# Tuning a nanobody against a DUF4158 domain-containing protein

The surface this nanobody covers on its target, a DUF4158 domain-containing protein, is mostly loops, with a little strand alongside. It offers aromatic rings, small hydrophobic side chains and a few charges.

Target sequence: MRRTPTISPLKPDQRSFLRRLNQVDGEYLMATGLRDKLAACALVQIGYARRHPVFPHHFVIAAAGEYYLDRIMRAD

Starting nanobody (VHH): QVQLQESGGGLVQAGGSLRLSCAASGSITSRTSMGWYRQAPGKQREFVAISRGSLIKLAGSVKGRFTISRDNAKNTVYLQMNSLEPEDTAVYYCNVIRGLQQYWGQGTQVTVSA

Backbone model:
Amino acid sequence: MRRTPTISPLKPDQRSFLRRLNQVDGEYLMATGLRDKLAACALVQIGYARRHPVFPHHFVIAAAGEYYLDRIMRAD
Amino acid sequence: QVQLQESGGGLVQAGGSLRLSCAASGSITSRTSMGWYRQAPGKQREFVAISRGSLIKLAGSVKGRFTISRDNAKNTVYLQMNSLEPEDTAVYYCNVIRGLQQYWGQGTQVTVSA
């Protein structure tokens, strides 16, 4: 029997960067500094964000990331 | 949606210059990536140049010879190609990256004769 996937909480730095990605209206945002770069890489690994094909520190929110934010805003 | 129209290709002798243009229709901003790729016969499509806001990147093989610029009021990106070599012969494609989507032009042929 397959378990239904659950949404694990993001770490605060990851959630903060994801919120900023959401605020730029589906465009790319540059991660500056180590904290943001680590957060962005973690978001890419789980499918909440995607990396720009040419600029390695630019990221855009993916549909799964938007879904996560919608879920936590309703839980507020 | 974004639609792209390239122009400016043609035949030129080695050492010559060409300027490619790509006009985008649809919703784009200065922070939308616009750039150029090229594909020679029998080879993979390869990156040439890209512009996003104030950021520019060029492939190492074209640095010092090609420049990229854009006119955001016209949603147009330009590729100025100088000191052309026969190995620059390819179909040049305009590329726009907007969010998760990429858009491609139909391509313009550049042929550099010895």
């Amino acid at each position: 029997m397959r378990r239904t996937p659950t949404i694990s909480p993001l770490k605060p730095d990851q959630r903060s960067f994801l919120r900023r990605l959401n605020q730029v209206d589906g465009e790319y945002l540059m991660a500056t500094g180590l904290r943001d770069k680590l957060a962005a890489c973690a978001l890419v690994q789980i499918g909440y964000a995607r990396r720009h094909p040419v600029f390695p520190h630019h990221f855009v929110i993916a549909a799964a990331g938007e879904y996560y934010l919608d879920r936590i805003m309703r839980a507020d | 949606q974004v639609q792209l129209q390239e122009s400016g290709g043609g035949l030129v002798q080695a050492g010559g210059s060409l300027r490619l243009s790509c006009a985008a229709s649809g919703s784009i901003t200065s922070r939308t990536s616009m750039g150029w790729y090229r594909q020679a016969p029998g080879k993979q499509r390869e990156f040439v140049a890209i512009s996003r806001g104030s950021l520019i990147k060029l492939a190492g093989s074209v640095k010092g010879r090609f420049t990229i610029s854009r006119d955001n009021a016209k949603n147009t990106v330009y590729l100025q190609m100088n000191s052309l070599e026969p190995e620059d012969t390819a179909v040049y494609y305009c590329n726009v990256i907007r969010g998760l989507q990429q858009y491609w032009g139909q391509g313009t042929q550049v042929t550099v004769s010895a």

Every structure and binding effect described here is calculated, and none is measured. Numbering is sequential along each chain, not by an antibody scheme. Mutations are always in the nanobody, and each design is built on and compared with the running best, initially the starting sequence.

## 1. R98K

Q: Arg98, in CDR3, only grazes the target's Glu27. What happens with R98K?

A: The mutation is predicted to be tolerated, with no real gain, and is not kept. Lys98 holds no steady target contact, which suggests the arginine's brush with Glu27 is worth little.

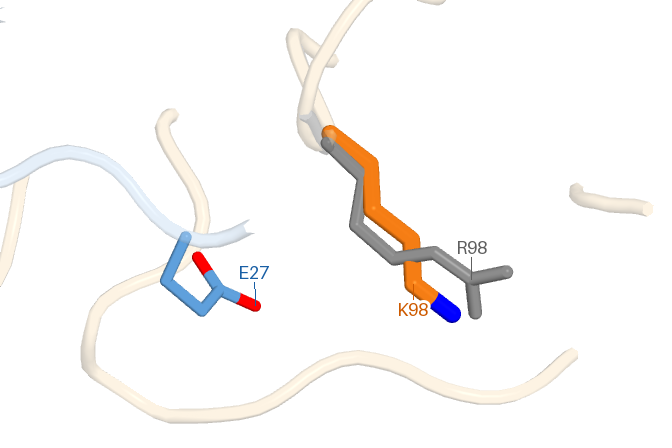
R98K beside Glu27, with the old side chain in gray, the new one in orange and target residues in blue. Each close-up shows one of several predicted models, with close polar atoms joined by dashes; the text counts only contacts that most of the models share.

## 2. I50M

Q: Ile50, in CDR2, rests against the target's Val54 and Phe55. How does I50M fare?

A: It scores above the starting design and becomes the running best. Met50 touches the same residues, so the contacts alone don't explain the gain. A flexible, unbranched side chain may fit this hydrophobic pair more comfortably.

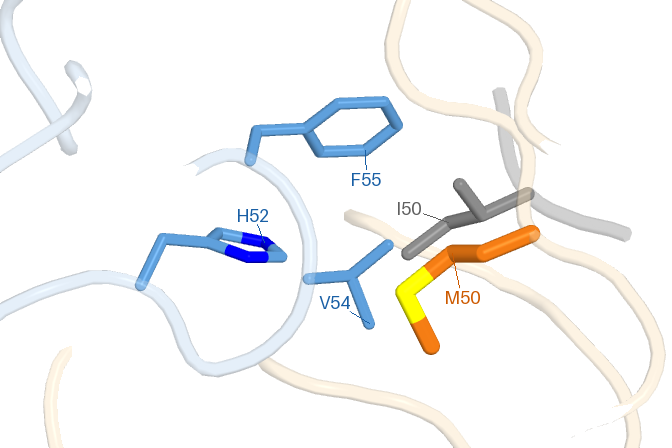
I50M with the target's His52, Val54 and Phe55.

## 3. R52F/L100I

Q: Arg52, in CDR2, lies against the target's Tyr28, Phe55 and His58, hydrogen bonding to His58 and the Tyr28 backbone. Leu100, in CDR3, touches the target's Arg50 and Val60. What does R52F/L100I do?

A: This design outperforms the running best in silico by a wide margin, and both mutations carry forward. Phe52 gives up the hydrogen bonds but still meets all three rings. Ile100 keeps leucine's partners and adds a backbone hydrogen bond to Arg50. An aromatic cluster plausibly suits a ring better than a partly buried charge, though this design cannot divide the credit.

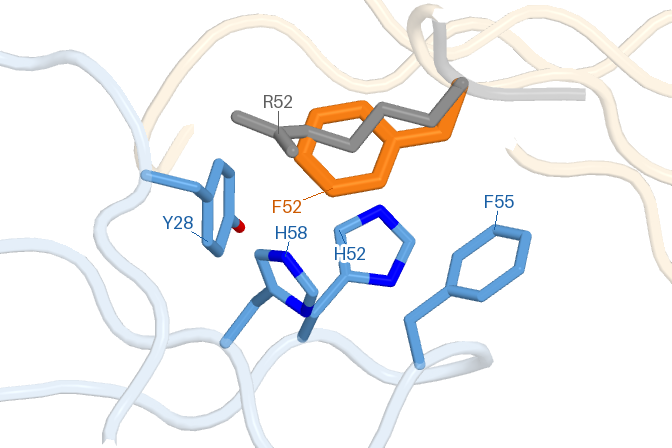
R52F among the target's Tyr28, His52, Phe55 and His58.

## 4. F52Y/I56L

Q: Phe52 sits among the target's Tyr28, Phe55 and His58, while Ile56, also in CDR2, just brushes Phe55. What comes of F52Y/I56L?

A: It scores below the running best and is dropped. Tyr52 loses contact with Tyr28, Leu56 stays peripheral, and Ile100's hydrogen bond disappears. The added hydroxyl may push the ring out of position, although I56L could share the blame.

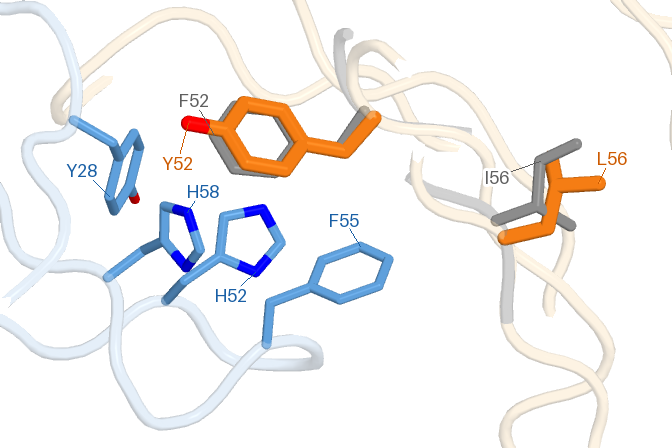
F52Y/I56L with the target's Tyr28, His52, Phe55 and His58.

## 5. I100L/Q101T

Q: Ile100 touches the target's Arg50 and Val60 and hydrogen bonds to Arg50 through its backbone. Its neighbor Gln101 has no lasting target contact. How does I100L/Q101T compare?

A: The pair is predicted to be tolerated, and the running best stands. Leu100 keeps both partners without the hydrogen bond, and Thr101 stays clear of the target. With leucine apparently adequate, Phe52 looks the likelier source of design 3's gain.

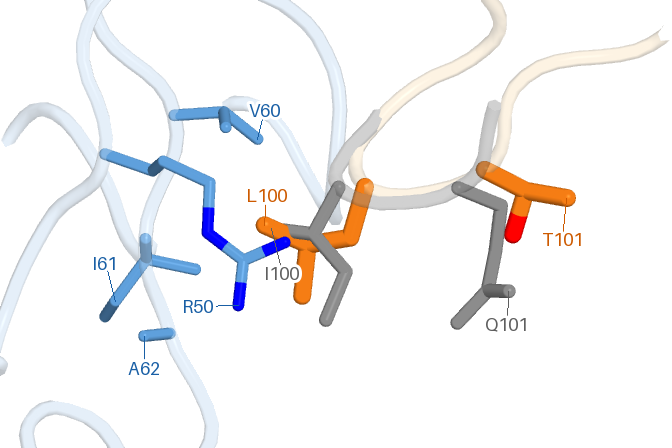
I100L/Q101T near the target's Arg50, Val60, Ile61 and Ala62.

## 6. R31K

Q: Arg31, in CDR1, makes glancing contact with the target's Glu27. Does R31K change anything?

A: It scores level with the running best and is not adopted. Lys31 settles more fully against Glu27 but forms no salt bridge, so the swap seems to exchange one positive side chain for a near equivalent.

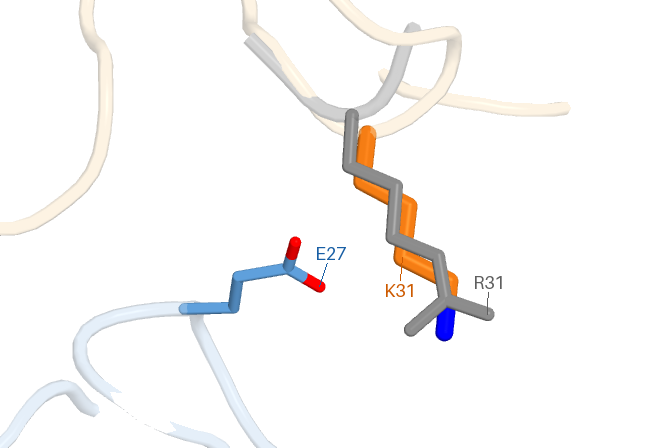
R31K beside the target's Glu27.

## 7. K57A

Q: Lys57, in CDR2, lies along the target's Val54 and Phe55. What is the effect of K57A?

A: Alanine is predicted to be tolerated, leaving the running best in place. Ala57 reaches only Phe55, and Ile100's hydrogen bond is lost. Neither lysine's length nor its charge appears essential.

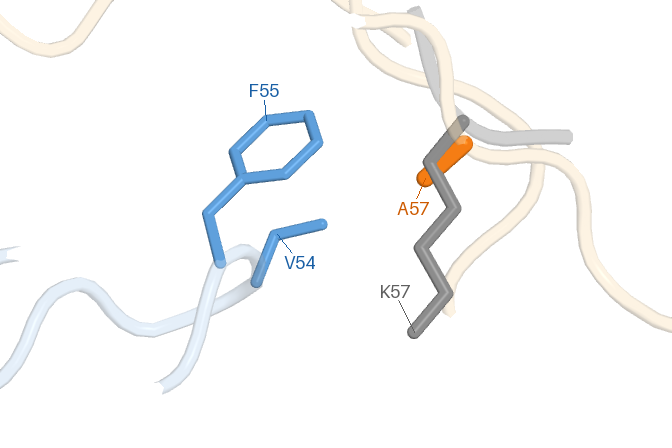
K57A with the target's Val54 and Phe55.

## 8. L55M/I97P

Q: Leu55, in CDR2, leans on the target's Phe55, and Ile97, in CDR3, meets its Tyr28 and Pro53. Where does L55M/I97P land?

A: It lands far behind, underperforming badly in silico, and is discarded. Yet Pro97 keeps both partners and Met55 adds His58. The nanobody's Thr32 also gains a hydrogen bond to Glu27, while Arg98 contacts Glu27 and bonds to the Asp25 backbone.

These extra contacts don't account for the loss. Proline, which restricts the backbone and lacks an amide hydrogen, may distort the base of CDR3, but it is not tested alone.

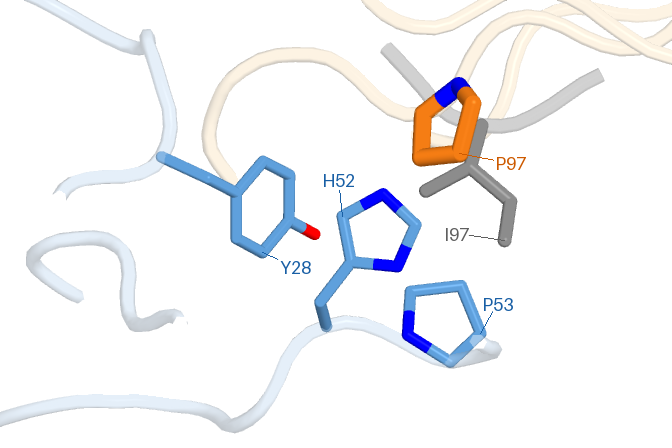
I97P with the target's Tyr28, His52 and Pro53.

## 9. M50F/I100H

Q: Met50 covers the target's Val54 and Phe55, while Ile100 lies against its Arg50 and Val60. What follows from M50F/I100H?

A: The combination is predicted to be severely damaging and is set aside. Phe50 adds contact with the target's His52. His100 leaves Arg50 and Val60, instead touching Ala62 and hydrogen bonding to the Ile61 backbone. Crowding at position 50, lost hydrophobic packing at 100, or both could be responsible.

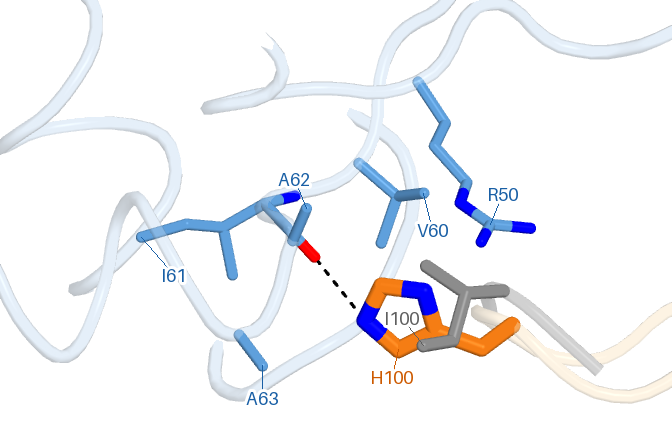
I100H near the target's Arg50, Val60, Ile61 and Ala62.

## 10. L55R/K57R

Q: Leu55 touches the target's Phe55, and Lys57 touches both Val54 and Phe55. How does L55R/K57R perform?

A: It scores about the same as the running best, which is retained. Arg55 extends to His58, and Arg57 adds a hydrogen bond to the Val54 backbone, with the old contacts preserved. These positions may be exposed enough that new interactions merely replace ones with water.

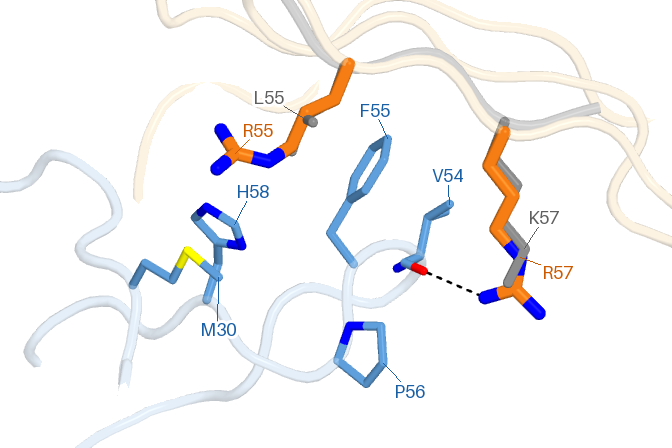
L55R/K57R with the target's Val54, Phe55, Pro56 and His58.

## 11. M50I/L55H

Q: Met50 contacts the target's Val54 and Phe55, and Leu55 shares Phe55. What does M50I/L55H bring?

A: The design underperforms in silico and goes no further. Both new residues keep their predecessors' partners, though Lys57 slips off Val54. The result agrees with design 2's preference for methionine over isoleucine, leaving the effect of His55 unclear.

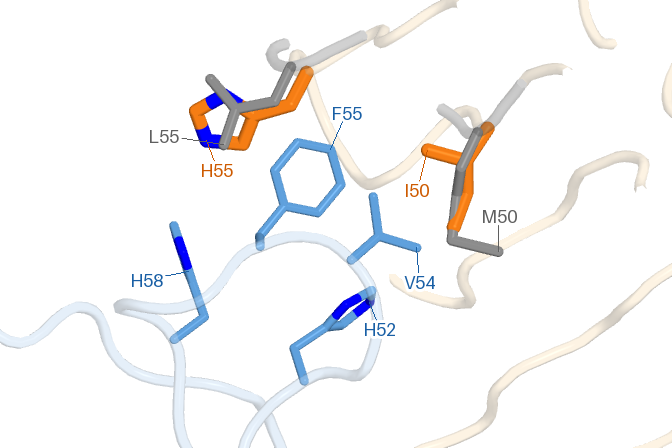
M50I/L55H with the target's His52, Val54, Phe55 and His58.

## 12. S33M/I97M

Q: Ser33, in CDR1, hydrogen bonds to the target's His52, and Ile97 sits against Tyr28 and Pro53. What happens with S33M/I97M?

A: It scores far below the running best and is dropped. The modelled complex is too uncertain for its contacts to be read. Methionine cannot reproduce serine's hydroxyl bond, and two longer side chains may overfill the space, but both explanations are conjecture.

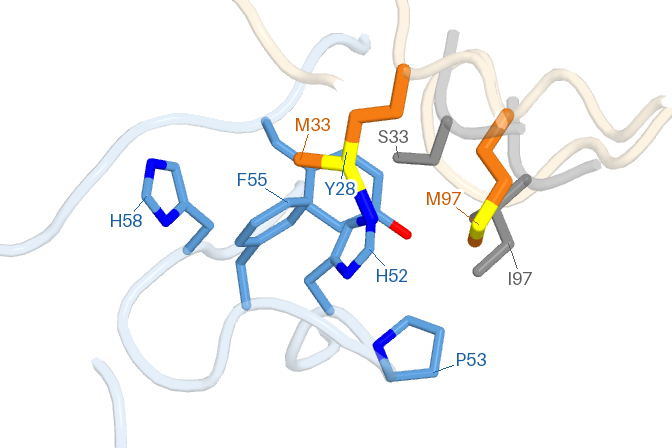
S33M/I97M with the target's Tyr28, His52, Pro53, Phe55 and His58.

## 13. I97V

Q: Ile97 nestles against the target's Tyr28 and Pro53. How does I97V, one carbon smaller, compare?

A: Valine is predicted to be tolerated but offers no advantage, so isoleucine stays. Val97 keeps both contacts, although Ile100's hydrogen bond drops out again. A compact, beta-branched side chain seems sufficient here.

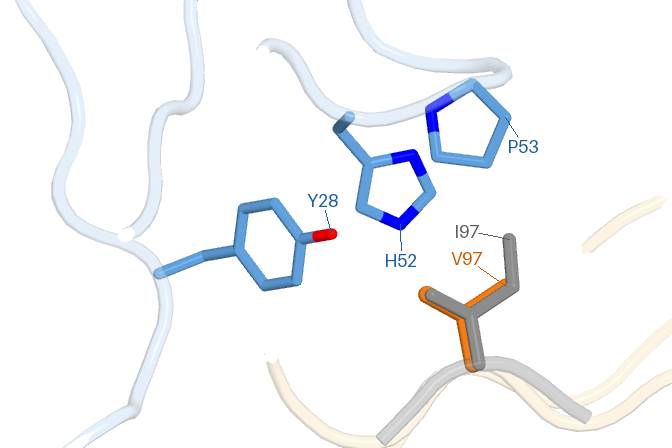
I97V with the target's Tyr28, His52 and Pro53.

## 14. K57E

Q: Lys57 runs past the target's Val54 and Phe55. What does reversing its charge with K57E do?

A: The design scores on a par with the running best and is not kept. Glu57 touches the same pair, again suggesting that these uncharged neighbors care little about the charge at 57.

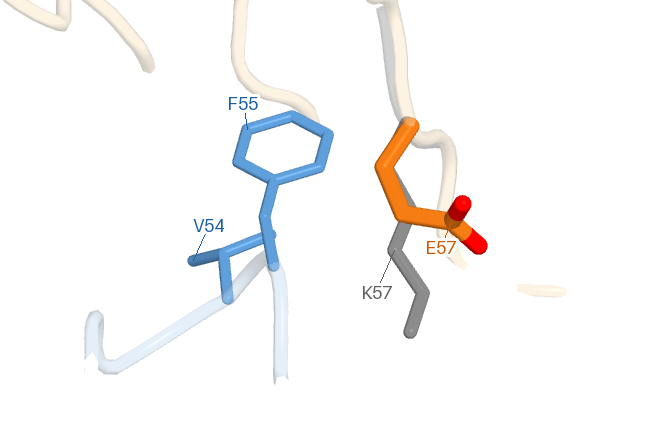
K57E with the target's Val54 and Phe55.

## 15. T32D/G99R

Q: Thr32, in CDR1, has no consistent target contact. Gly99, in CDR3, makes a backbone hydrogen bond to the target's Tyr28. How does T32D/G99R fare?

A: The pair is predicted to be advantageous and becomes the running best. Arg99 keeps the Tyr28 bond, forms salt bridges with Asp25 and Glu27, hydrogen bonds to the Asp25 backbone and lies against Gly26 and Glu27. Asp32 puts a negative charge near Glu27, which should be unfavorable. Arginine's match to this acidic loop is the likelier benefit, though the mutations arrive together.

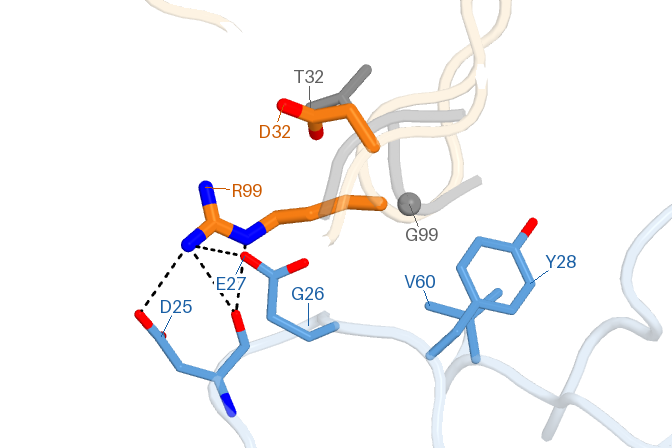
T32D/G99R with the target's Asp25, Gly26, Glu27 and Tyr28.

## 16. F52G/I97M

Q: Phe52 now contacts the target's Tyr28, His52, Phe55 and His58, while Ile97 meets Tyr28 and Pro53. What is the result of F52G/I97M?

A: It underperforms sharply in silico and is discarded. Gly52 only skims Phe55, and Met97 retains just Pro53, so both lose Tyr28. Arg99 gains a salt bridge to the target's Glu66 but loses its Asp25 backbone bond and its packing against Glu27. Leu55 picks up His58, and Asp32 is no longer near Glu27. Emptying the aromatic cluster probably loosens the interface, with Met97 possibly contributing.

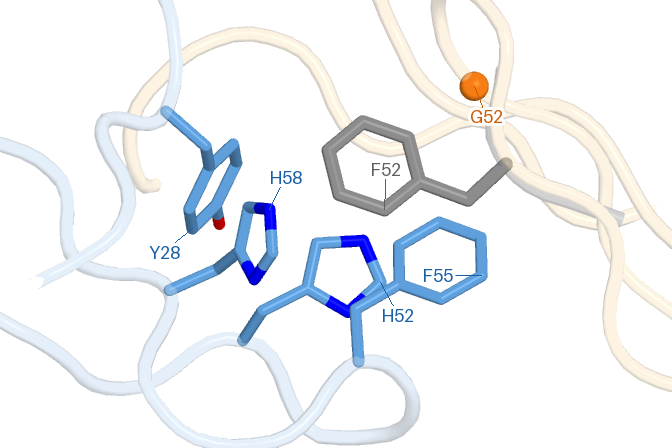
F52G with the target's Tyr28, His52, Phe55 and His58.

## 17. M50F/K57M

Q: Met50 and Lys57 both touch the target's Val54 and Phe55, and Lys57 now also hydrogen bonds to the Val54 backbone. How does M50F/K57M do?

A: It scores below the running best, and neither mutation is kept. Phe50 again reaches the target's His52, while Met57 keeps the packing without the hydrogen bond. Since position 57 accepts varied substitutions, the bulky, rigid Phe50 is the stronger suspect.

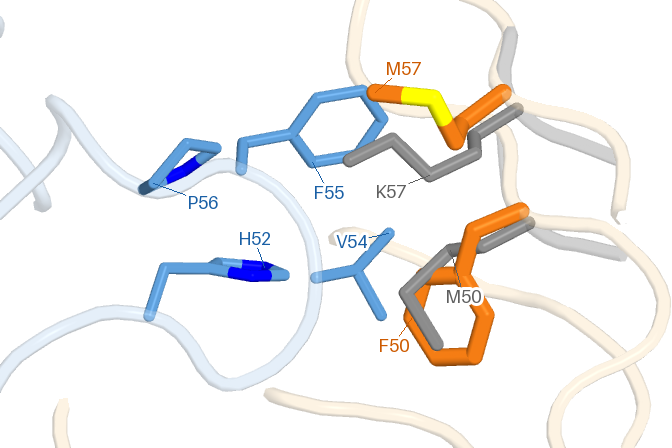
M50F/K57M with the target's His52, Val54, Phe55 and Pro56.

## 18. R99T

Q: Arg99 spans the target's loop from Asp25 to Tyr28, forming salt bridges with Asp25 and Glu27. What does R99T do?

A: The mutation is predicted to be highly damaging, and arginine stays. Thr99 keeps only the Gly26 contact and the backbone bond to Tyr28. Ile100 also loses Val60, and Asp32 no longer sits near Glu27. This single change shows that the prediction depends on Arg99, probably for its reach and charge.

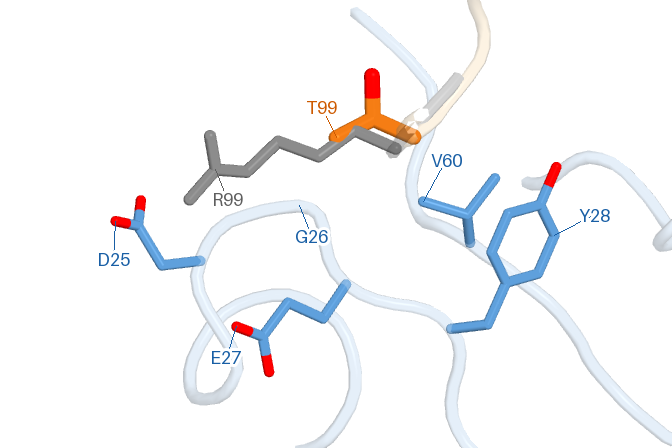
R99T with the target's Asp25, Gly26, Glu27, Tyr28 and Val60.

## What this target wants

The best design overall is design 15, carrying T32D/I50M/R52F/G99R/L100I. It scores far above the start, with a confidently predicted interface.

Final nanobody: QVQLQESGGGLVQAGGSLRLSCAASGSITSRDSMGWYRQAPGKQREFVAMSFGSLIKLAGSVKGRFTISRDNAKNTVYLQMNSLEPEDTAVYYCNVIRRIQQYWGQGTQVTVSA

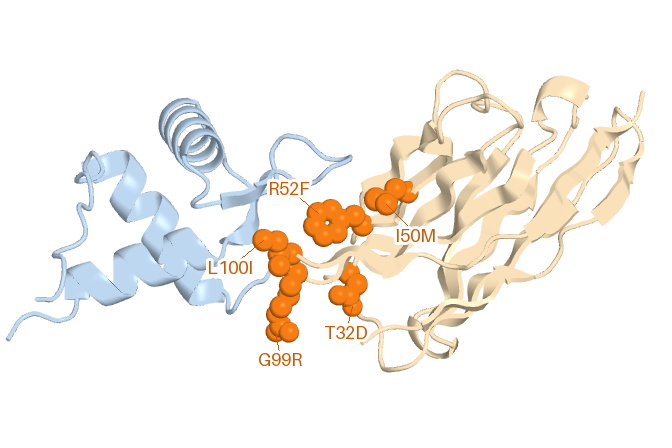
The final complex, with the target in pale blue, the nanobody in pale orange and side chains that differ from the start as orange spheres.

The predictions favor a hydrophobic center with a positive charge beside it. Nanobody position 52 suits phenylalanine, set among the target's Tyr28, His52, Phe55 and His58. Position 50 suits methionine against Val54 and Phe55, with the framework's Phe47 also touching Val54. Position 99 suits arginine, which pairs with Asp25 and Glu27.

Around these, the models favor isoleucine or valine at 97 against Tyr28 and Pro53, isoleucine or leucine at 100 against Arg50 and Val60, and keeping Ser33 for its bond to His52. Position 57 is permissive, 31 and 98 accept lysine, and Asp32 has no demonstrated benefit of its own.

The clearest things to avoid are threonine at 99 and a return to isoleucine at 50. Phenylalanine at 50, tyrosine or glycine at 52, proline or methionine at 97, methionine at 33 and histidine at 100 also look unfavorable, though each appears only in paired mutations. Extra contacts alone are a poor guide to predicted binding, which seems to depend more on matching each side chain's shape and charge to its patch of the target.